# What a DUF6318 Family Protein Asks of a Nanobody

## The target and its site

The target is a DUF6318 family protein from the bacterium *Actinomyces bovis*; DUF stands for "domain of unknown function". The sequence used here may be one domain of it.

Target sequence: MDDNTPQGAAKSAQYFLKLYTYAFATGDTSQLAAMSDDECVFCNSVIGNVKQVHDPGGWADHWDFEIESTRYGKPENGEDYLIIEFTLTNPGTLLYQADGTSKQTDAEANQTLRISLAYASGRWTVRGGGNVK

The binding site mixes several kinds of surface. Aromatic and greasy side chains, including Phe24, Trp63, Phe65, Leu88, Leu95 and Leu113, offer places for hydrophobic packing. Beside them runs a polar helical stretch with Ser45, Asn49 and Gln52. A strand and loop carrying Gln97, Ala98 and Asp99 form another edge, and charged residues such as Lys103, Asp106 and Glu108 lie around the site.

The binder is a nanobody, a single antibody domain that makes most of its contacts through three loops, CDR1, CDR2 and CDR3. Residues are numbered sequentially along each chain, not by an antibody numbering scheme.

Starting nanobody: QVQLVETGGGLVQPGGSLKLSCAASGSISSFFAMGWYRQAPGKQRELVATMQLDGTTYSEDSVKGRFTISRDNAKNTVYLQMNSLKPEDTAVYYCNALSLKDFFKSYWGQGTQVTVSS

Co-folded model of the target and the binder:
Amino acid sequence: MDDNTPQGAAKSAQYFLKLYTYAFATGDTSQLAAMSDDECVFCNSVIGNVKQVHDPGGWADHWDFEIESTRYGKPENGEDYLIIEFTLTNPGTLLYQADGTSKQTDAEANQTLRISLAYASGRWTVRGGGNVK
Amino acid sequence: QVQLVETGGGLVQPGGSLKLSCAASGSISSFFAMGWYRQAPGKQRELVATMQLDGTTYSEDSVKGRFTISRDNAKNTVYLQMNSLKPEDTAVYYCNALSLKDFFKSYWGQGTQVTVSS
């Protein structure tokens, strides 16, 4: 994943998704933050959401995204980052509240998630992302 | 999409009180949590208080005993009652709602200024 290639970027984006679910399950955002640009609005939103679940005493059951396909692209305006676009299913998970009760999140099939990455200092850094419908 | 609108900010003297309101354009029962963040000049945005759907609340240590989060489900509104205000509470206060959908997407209001000054 550390190769300066589209395949390296795709592997880094997959690893980011594993850190995403790991952070919601454990409350540990340190590895996700370490591969995220400080100005990544999407990354900072994820970190904040994990805190809002975990700081009161909640957590998510472990889950994984099911990646069905991956596309690569460059931004239309000639900027120097790569876009990785996943078609995936989010199978859902249980979110526990501080009192021990839980809410099941719905399974969401045929979701499109875009992650933008830039190569710097021998690795890919996530610069942005979001769900695209 | 969900819109969040904060009101109730303003200028207040130390020791005073304010009540912030956050009105949601949709049902607040559809969110996992709603809460308040604040950002002082030159600082990072920080969580102040949050309420989960079950009514469980959390407040950061610097505001415990002074700030109380509450809600009115019929009005789709979350409140922050701020008592014993101090100059260090001066900040823009933002409402936030954490969705159960769209990769736990959160929504933000535009913010309301709170200034504590003599």

In its modelled complex, CDR3 does much of the work. Phe103 and Phe104 pack among the target's hydrophobic residues, while Asn96 and Ser106 hydrogen-bond to the target's Gln52 and Asn49. CDR2 lies along Gln97 and its neighbours, and Phe32 of CDR1 packs on Val53, Leu95, Tyr96 and Gln97.

No laboratory measurement stands behind what follows: the structures are computed, and each effect is called from a structure prediction model's own confidence in the interface.

Each candidate below is compared with the best design so far.

## Phe103Tyr + Ser106Leu

Both changes fall in CDR3. Predicted binding is essentially unchanged, and neither is carried forward. Phe103 packs on target residues Phe65, Leu88, Gln111, Leu113 and Asn131. Tyr103 instead packs on Tyr20, Trp63 and Thr105 and hydrogen-bonds to Asn90. Ser106 gives up its hydrogen bond to Asn49, and Leu106 packs on Phe42 and Ser45. The new contacts may roughly offset the lost ones.

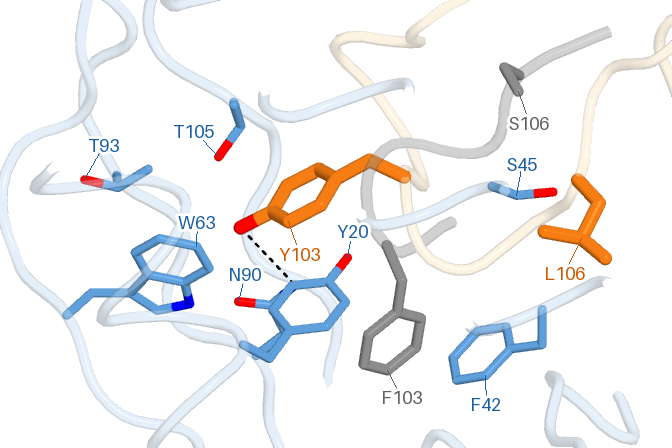
Phe103Tyr and Ser106Leu, with the old side chains in gray, the new ones in orange and target residues including Tyr20, Phe42, Trp63 and Asn90 in blue. The close-ups each come from a single predicted structure, whose polar contacts are dashed; only those that persist from model to model count as bonds in the text.

## Gly35Tyr + Phe103Asp

This candidate places a tyrosine at position 35 in CDR1 and an aspartate at position 103 in CDR3. It is predicted to bind far more weakly, so the best design so far stays as it was. The model cannot place this variant with confidence, which leaves no new contacts to read. In the unchanged design, Gly35 only grazes the target's Gln52, whereas Phe103 is buried among hydrophobic residues. A charged aspartate probably suits that greasy setting poorly, though the bulk added at position 35 could also be to blame.

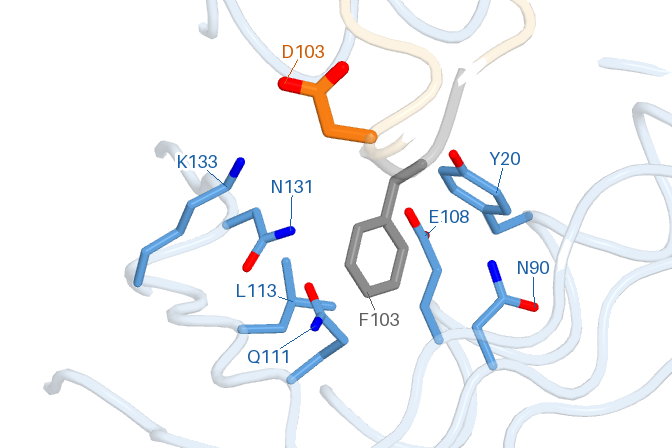
Phe103Asp laid onto the earlier design's pose, near target residues Tyr20, Asn90, Leu113 and Asn131.

## Gly35Asp + Phe104Trp

Here position 35 receives an aspartate, and the neighbouring phenylalanine of CDR3, Phe104, becomes tryptophan. Predicted affinity is far lower, and both changes are dropped. Phe104 packs on the target's Phe24, Trp63 and Thr105, and its backbone hydrogen-bonds to Asn49. Again the variant has no reliable modelled pose. Tryptophan keeps the aromatic character but is larger, so it may not fit the space phenylalanine fills; the change at Gly35 clouds that reading.

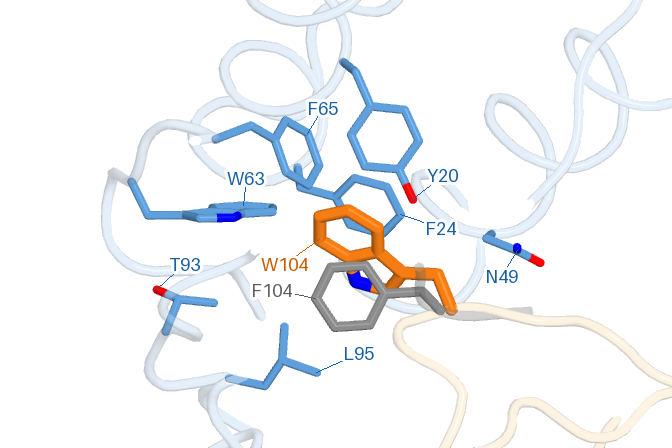
Phe104Trp laid onto the earlier design's pose, near target residues Phe24, Asn49, Trp63 and Leu95.

## Leu98Asn + Phe104Tyr

Two CDR3 residues change together: Leu98 to asparagine and Phe104 to tyrosine. The pair is predicted to diminish binding severely and is not kept. Leu98 packs on the target's Asn49, close to where Phe104 makes its own contacts. The model gives no trustworthy placement for the replacements. Both add polarity to side chains that were purely hydrophobic, which may be the problem, but the two effects cannot be separated.

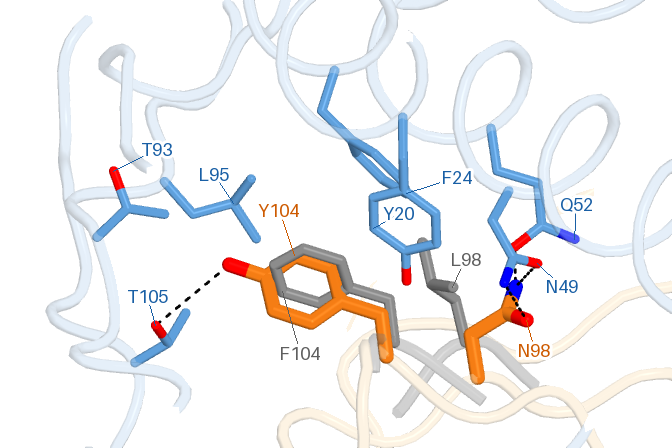
Leu98Asn and Phe104Tyr, near target residues Phe24, Asn49, Gln52 and Leu95.

## Gln52Arg + Asp54His

Both positions are in CDR2. With these changes the nanobody is predicted to bind far more weakly, and neither is retained. The binder's Gln52 packs on the target's Pro56, and its side chain hydrogen-bonds to the backbone of Ala98. Asp54 hydrogen-bonds through its backbone to Gln97 and packs there, although it also sits close to Asp99, which has the same charge. No dependable pose shows what the new residues do. Arginine is longer than glutamine and charged, so it may not be able to replace glutamine's neat fit.

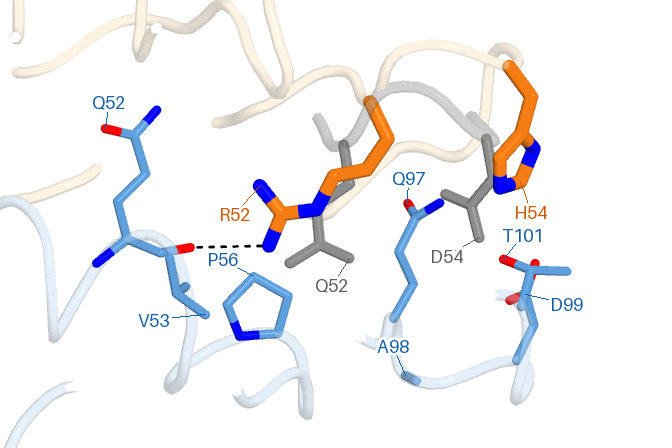
Gln52Arg and Asp54His, near target residues Pro56, Gln97, Ala98 and Asp99.

## Leu98Met + Asp102Gly

This candidate changes Leu98 to methionine and Asp102 to glycine, both in CDR3. It is predicted to bind more tightly, and both changes are carried forward. Met98 keeps the packing on the target's Asn49 and adds Val53. Asp102 had a salt bridge with Lys133 but also sat close to the like-charged Glu108; its backbone hydrogen bond to Glu108 gives way to one from Gly102 to Asn90. Relief from that repulsion may outweigh the lost salt bridge, though the gain belongs to the pair.

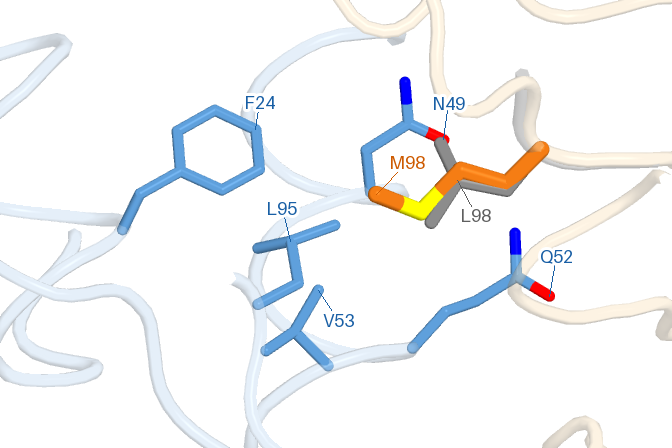
Leu98Met, near target residues Phe24, Asn49, Val53 and Leu95.

## Asn96Gln + Ser106Tyr

Asn96 becomes glutamine and Ser106 becomes tyrosine, both in CDR3. Predicted binding is greatly reduced, and the best design so far is left alone. The contacts do not explain so large a drop. Gln96 still hydrogen-bonds to the target's Gln52 and adds Asn49, while Tyr106 trades a hydrogen bond to Asn49 for packing on Ser45 and Asn49. Tyr37 in the framework loses a hydrogen bond to Gln52. The extra size of both side chains may carry a cost that the contacts do not show.

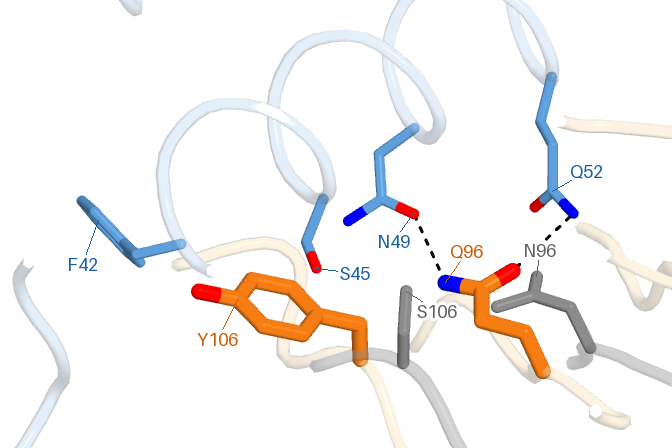
Asn96Gln and Ser106Tyr, near target residues Phe42, Ser45, Asn49 and Gln52.

## Lys105Glu + Ser106Gln

Two adjacent CDR3 residues change, lysine to glutamate at 105 and serine to glutamine at 106. Together they are predicted to boost binding, and both join the best design so far. Lys105 had no steady contact, and Glu105 only grazes the target's Asn131. Gln106 does more: it keeps the hydrogen bond to Asn49, adds one to the backbone of Ser45, and packs on both residues. A longer polar side chain probably suits this polar helix, although the share due to Glu105 is unknown.

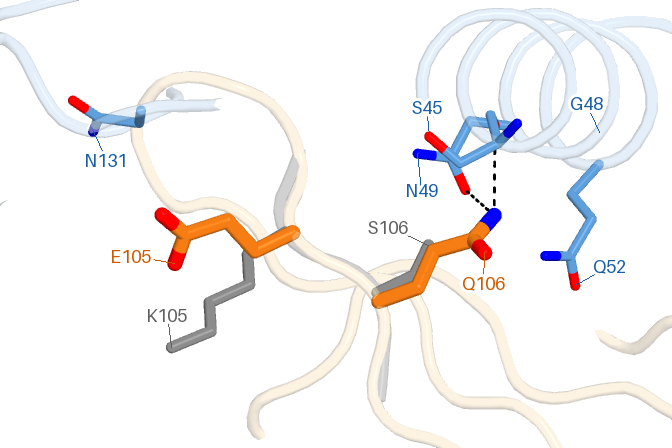
Lys105Glu and Ser106Gln, near target residues Ser45, Gly48, Asn49 and Asn131.

## Met34Val + Asp54Ser + Gln106Ser

Three changes come at once: Met34 to valine in CDR1, Asp54 to serine in CDR2, and Gln106 back to serine in CDR3. Predicted affinity is lower, and none is kept. Val34 grazes the target's Gln52 just as Met34 did. Ser54 keeps its backbone bond and packing at Gln97 and adds a side-chain hydrogen bond there, but the bonds from Asp54 to the backbone of Ala98 and Asp99 go. Ser106 still hydrogen-bonds to Ser45 and Asn49 but no longer packs on them. That lost packing may matter, but nothing here isolates it.

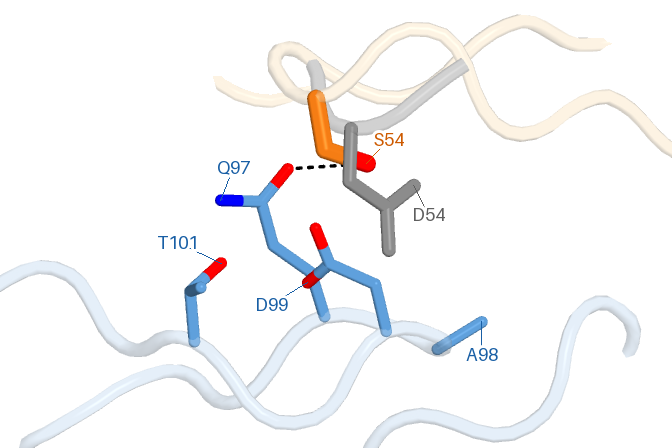
Asp54Ser, near target residues Gln97, Ala98, Asp99 and Thr101.

## Phe32Trp + Gly102Asn

In CDR1 Phe32 becomes tryptophan, and in CDR3 Gly102 becomes asparagine. The candidate is predicted to bind more weakly, so phenylalanine and glycine remain. Trp32 packs on the same target residues as Phe32, namely Val53, Leu95, Tyr96 and Gln97, so its added size gains no new partner. The backbone hydrogen bond at position 102 moves from Asn90 to Glu108. Nearby, the binder's Gln52 loses its bond to the backbone of Ala98. The larger ring may disturb its surroundings, but the cause remains uncertain.

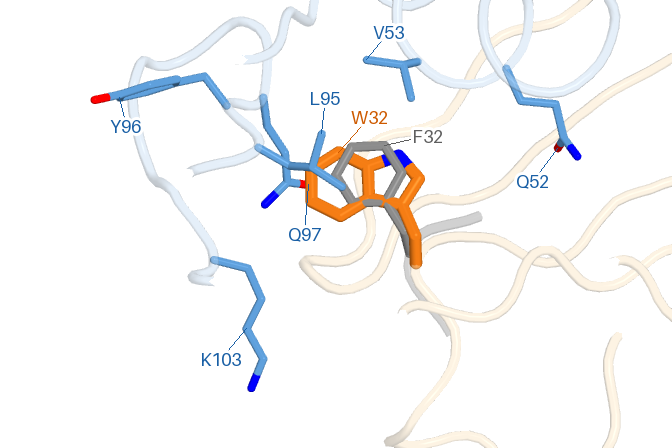
Phe32Trp, near target residues Val53, Leu95, Tyr96 and Gln97.

## Gly35Phe + Tyr58Glu

This candidate puts phenylalanine at position 35 in CDR1 and glutamate at position 58 in CDR2. Binding is predicted to fall sharply, and both changes are discarded. Tyr58 packs on the target's Asp55 and Pro56. The variant could not be modelled with confidence, so its contacts are unknown. Glutamate removes an aromatic ring and brings a negative charge towards Asp55, a likely source of repulsion, but the bulky residue at position 35 is an equally open explanation.

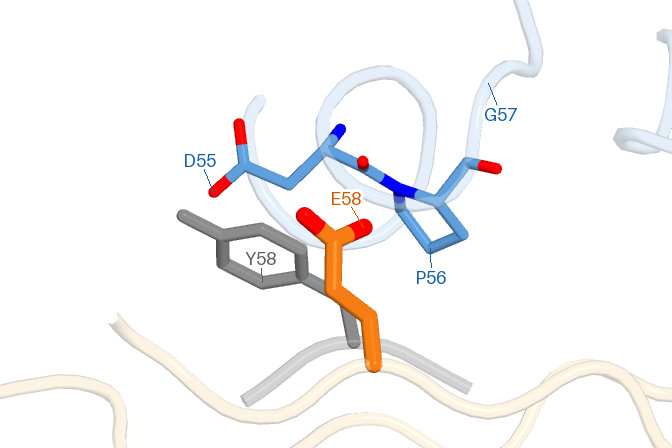
Tyr58Glu laid onto the earlier design's pose, near target residues Asp55, Pro56 and Gly57.

## Leu53Val + Leu100Asp

Leu53 in CDR2 becomes valine, and Leu100 in CDR3 becomes aspartate. Predicted binding is much reduced, and both leucines stay. Val53 packs on the target's Gln97 but loses the backbone hydrogen bond to it and the packing on Lys103. Asp100 forms a salt bridge with Lys103, giving up leucine's packing there and a backbone-to-backbone bond with Asp106. The new charge pair apparently does not make up for what the two changes lose.

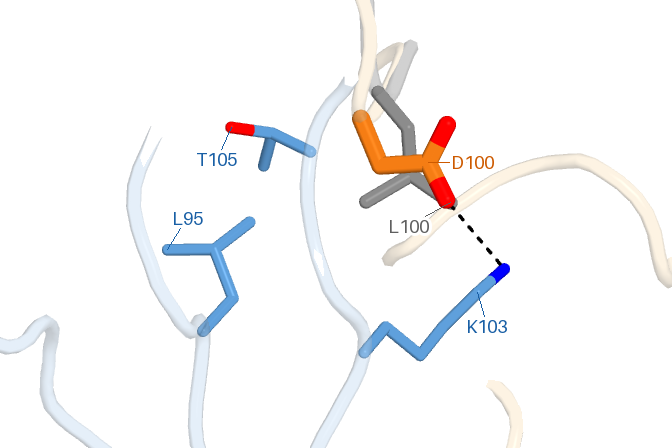
Leu100Asp, near target residues Leu95, Lys103 and Thr105.

## Lys101Gln + Gly102Arg + Phe104Gly

Three CDR3 residues change: Lys101 to glutamine, Gly102 to arginine and Phe104 to glycine. The combination is predicted to bind far more weakly, and none of it is carried forward. Gln101 packs on the target's Asp106, and Arg102 gains a salt bridge with Glu108. Gly104 keeps only the backbone hydrogen bond to Asn49, losing all packing on Tyr20, Phe24, Trp63, Leu95 and Thr105. Phe103 shifts towards Tyr20, Phe24 and Trp63, leaving Phe65 and Leu113. The missing aromatic ring is the likeliest cause, though not an isolated one.

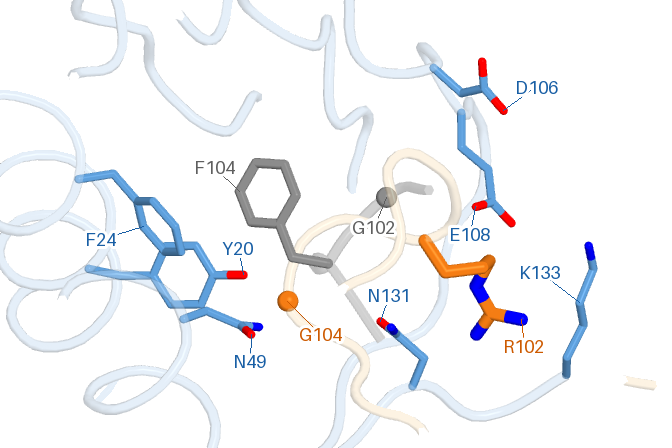
Gly102Arg and Phe104Gly, near target residues Tyr20, Phe24, Asn49 and Glu108.

## Asp54Lys + Leu100Thr + Phe103Leu

Asp54 in CDR2 becomes lysine, while in CDR3 Leu100 becomes threonine and Phe103 becomes leucine. Predicted affinity barely moves, and the best design so far is retained. Lys54 still packs on the target's Gln97 and Asp99, without aspartate's like charge but also without its bonds to the backbone of Ala98 and Asp99. Thr100 packs on Lys103 and Thr105. Leu103 packs on Phe42, Phe65 and Asn131. Leucine remains hydrophobic, which may be why position 103 tolerates it in this combination.

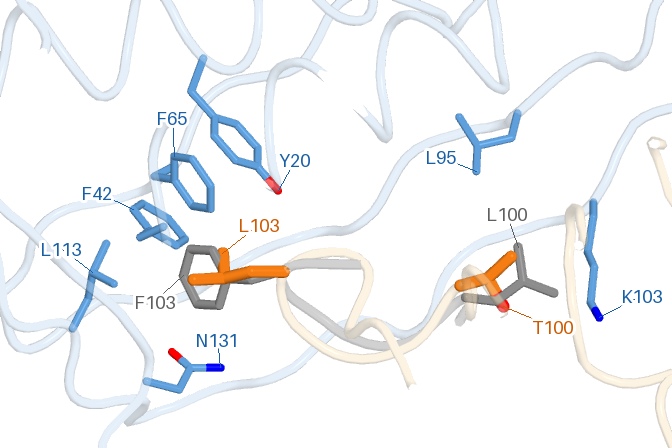
Leu100Thr and Phe103Leu, near target residues Phe42, Phe65, Lys103 and Asn131.

## Asp54Gly + Asn96Met

Asp54 in CDR2 becomes glycine, and Asn96 in CDR3 becomes methionine. The pair is predicted to diminish binding, and neither change is kept. Gly54 retains the backbone hydrogen bond to the target's Gln97 but has no side chain to pack there. Met96 packs on the target's Gln52 where Asn96 had hydrogen-bonded to it. Leu47, in the framework, also loses its packing on Lys51 and Gln52. Replacing a polar partner of Gln52 with a greasy one may contribute to the loss.

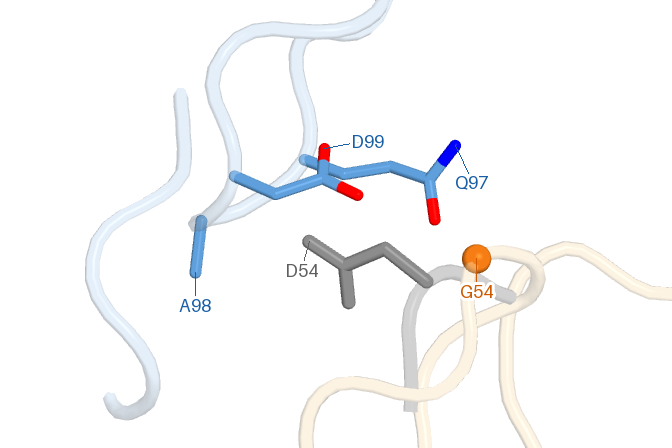
Asp54Gly, near target residues Gln97, Ala98 and Asp99.

## Leu53Ser + Asp54Ser + Lys101Ser

Three serines enter together, at positions 53 and 54 in CDR2 and 101 in CDR3. Predicted binding is improved, and all three are carried forward. Ser53 and Ser54 keep their backbone hydrogen bonds to the target's Gln97, and each adds one from its side chain. Ser53 gives up leucine's packing on Lys103, and Ser54 moves a negative charge away from Asp99. Ser101, like Lys101, only grazes Asp106 and Glu108. Small polar side chains seem to suit Gln97, yet Asp54Ser also appeared in a weaker combination, so it earns no credit alone.

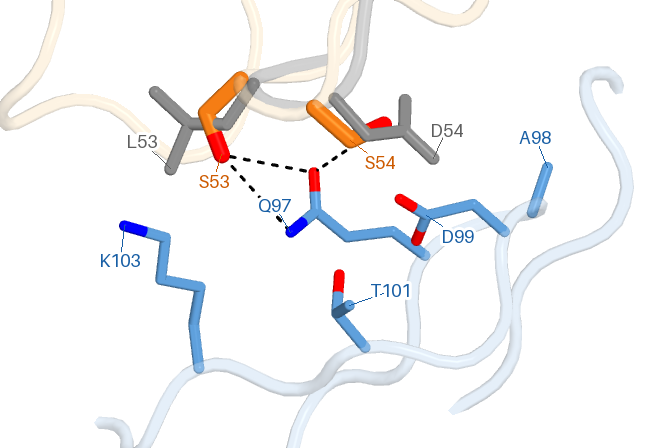
Leu53Ser and Asp54Ser, near target residues Gln97, Ala98, Asp99 and Lys103.

## Met98Gly + Phe104Tyr

In CDR3, Met98 becomes glycine and Phe104 becomes tyrosine. The candidate is predicted to bind far more weakly, and both original residues stay. Gly98 only grazes the target's Asn49, losing the packing on Asn49 and Val53. Tyr104 still packs on Tyr20, Phe24 and Trp63 and gains a hydrogen bond to Asn90, but it loses Leu95 and Thr105. Less hydrophobic packing is a plausible reason, shared between the two positions.

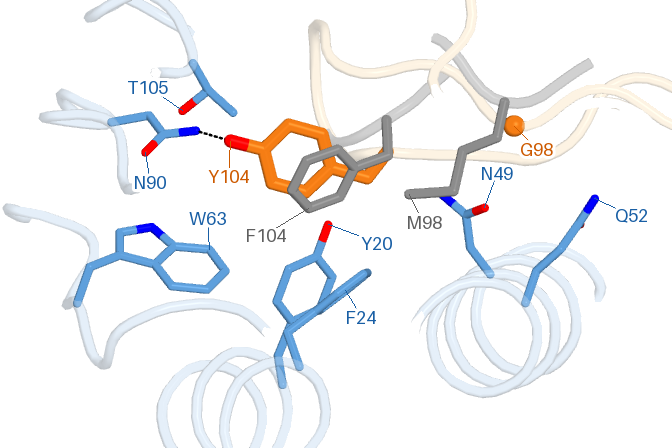
Met98Gly and Phe104Tyr, near target residues Tyr20, Asn49, Trp63 and Asn90.

## Gly35Gln + Phe104Gly

Position 35 in CDR1 receives glutamine, and Phe104 in CDR3 becomes glycine. Predicted affinity is drastically lower, and neither change is accepted. Phe104 had packed on the target's Tyr20, Phe24, Trp63, Leu95 and Thr105, and glycine has no side chain with which to do so. No confident structure is available for the variant. Loss of the ring probably hurts, while the larger residue at position 35 may add to the damage.

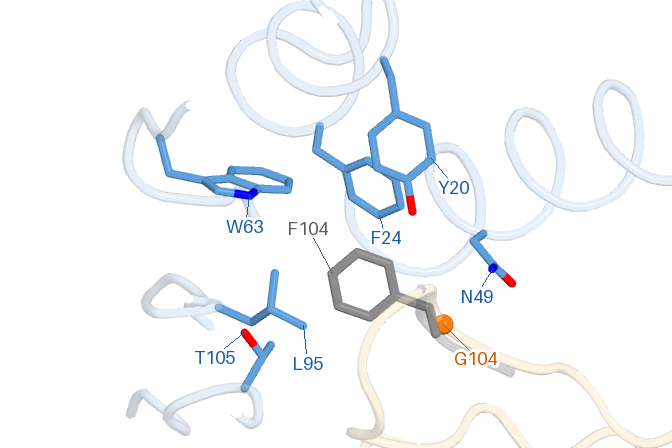
Phe104Gly, near target residues Tyr20, Phe24, Trp63 and Leu95.

## The final design

The overall best is the design carrying Leu53Ser, Asp54Ser, Leu98Met, Lys101Ser, Asp102Gly, Lys105Glu and Ser106Gln. It is predicted to bind much more tightly than the starting nanobody, and its modelled interface is confident.

Final nanobody: QVQLVETGGGLVQPGGSLKLSCAASGSISSFFAMGWYRQAPGKQRELVATMQSSGTTYSEDSVKGRFTISRDNAKNTVYLQMNSLKPEDTAVYYCNAMSLSGFFEQYWGQGTQVTVSS

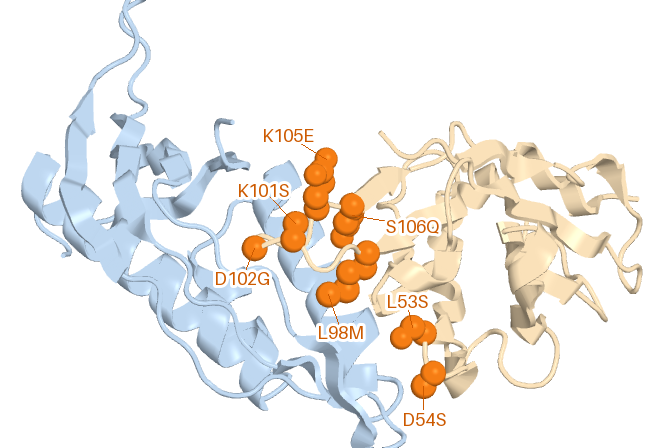
The whole final complex, with the target in pale blue, the nanobody in pale orange and the side chains that differ from the start as orange spheres.

## What this target wants from a binder

The predictions favor a hydrophobic anchor in CDR3. Phenylalanine at 104 is the safest choice: tryptophan, tyrosine and glycine all came with large predicted losses, though always beside another change. Position 103 is more forgiving. Tyrosine and leucine appeared in candidates that held level, while aspartate appeared in one that fell far. At 98, methionine is favored, and asparagine and glycine look risky.

Towards the polar helix, the predictions favor side chains that can hydrogen-bond without excess bulk. Asparagine at 96 is worth keeping to meet the target's Gln52, and glutamine at 106 suits Ser45 and Asn49 better than serine or tyrosine seems to.

Along Gln97, serines at 53 and 54 are favored as part of a set. Position 54 is hard to read alone, since its outcome varied with its partners. The binder's own Gln52 and Tyr58 are best left in place, as is Phe32, where a larger ring brought no new contact.

Glycine is favored at 102, near Glu108; even arginine, which forms a salt bridge there, came in a much weaker combination. Glycine is also the prudent choice at 35, where every larger residue tried accompanied a severe predicted loss, though never on its own.

Above all, the predictions caution against trading hydrophobic packing for charge, and against judging a change by its contact list alone.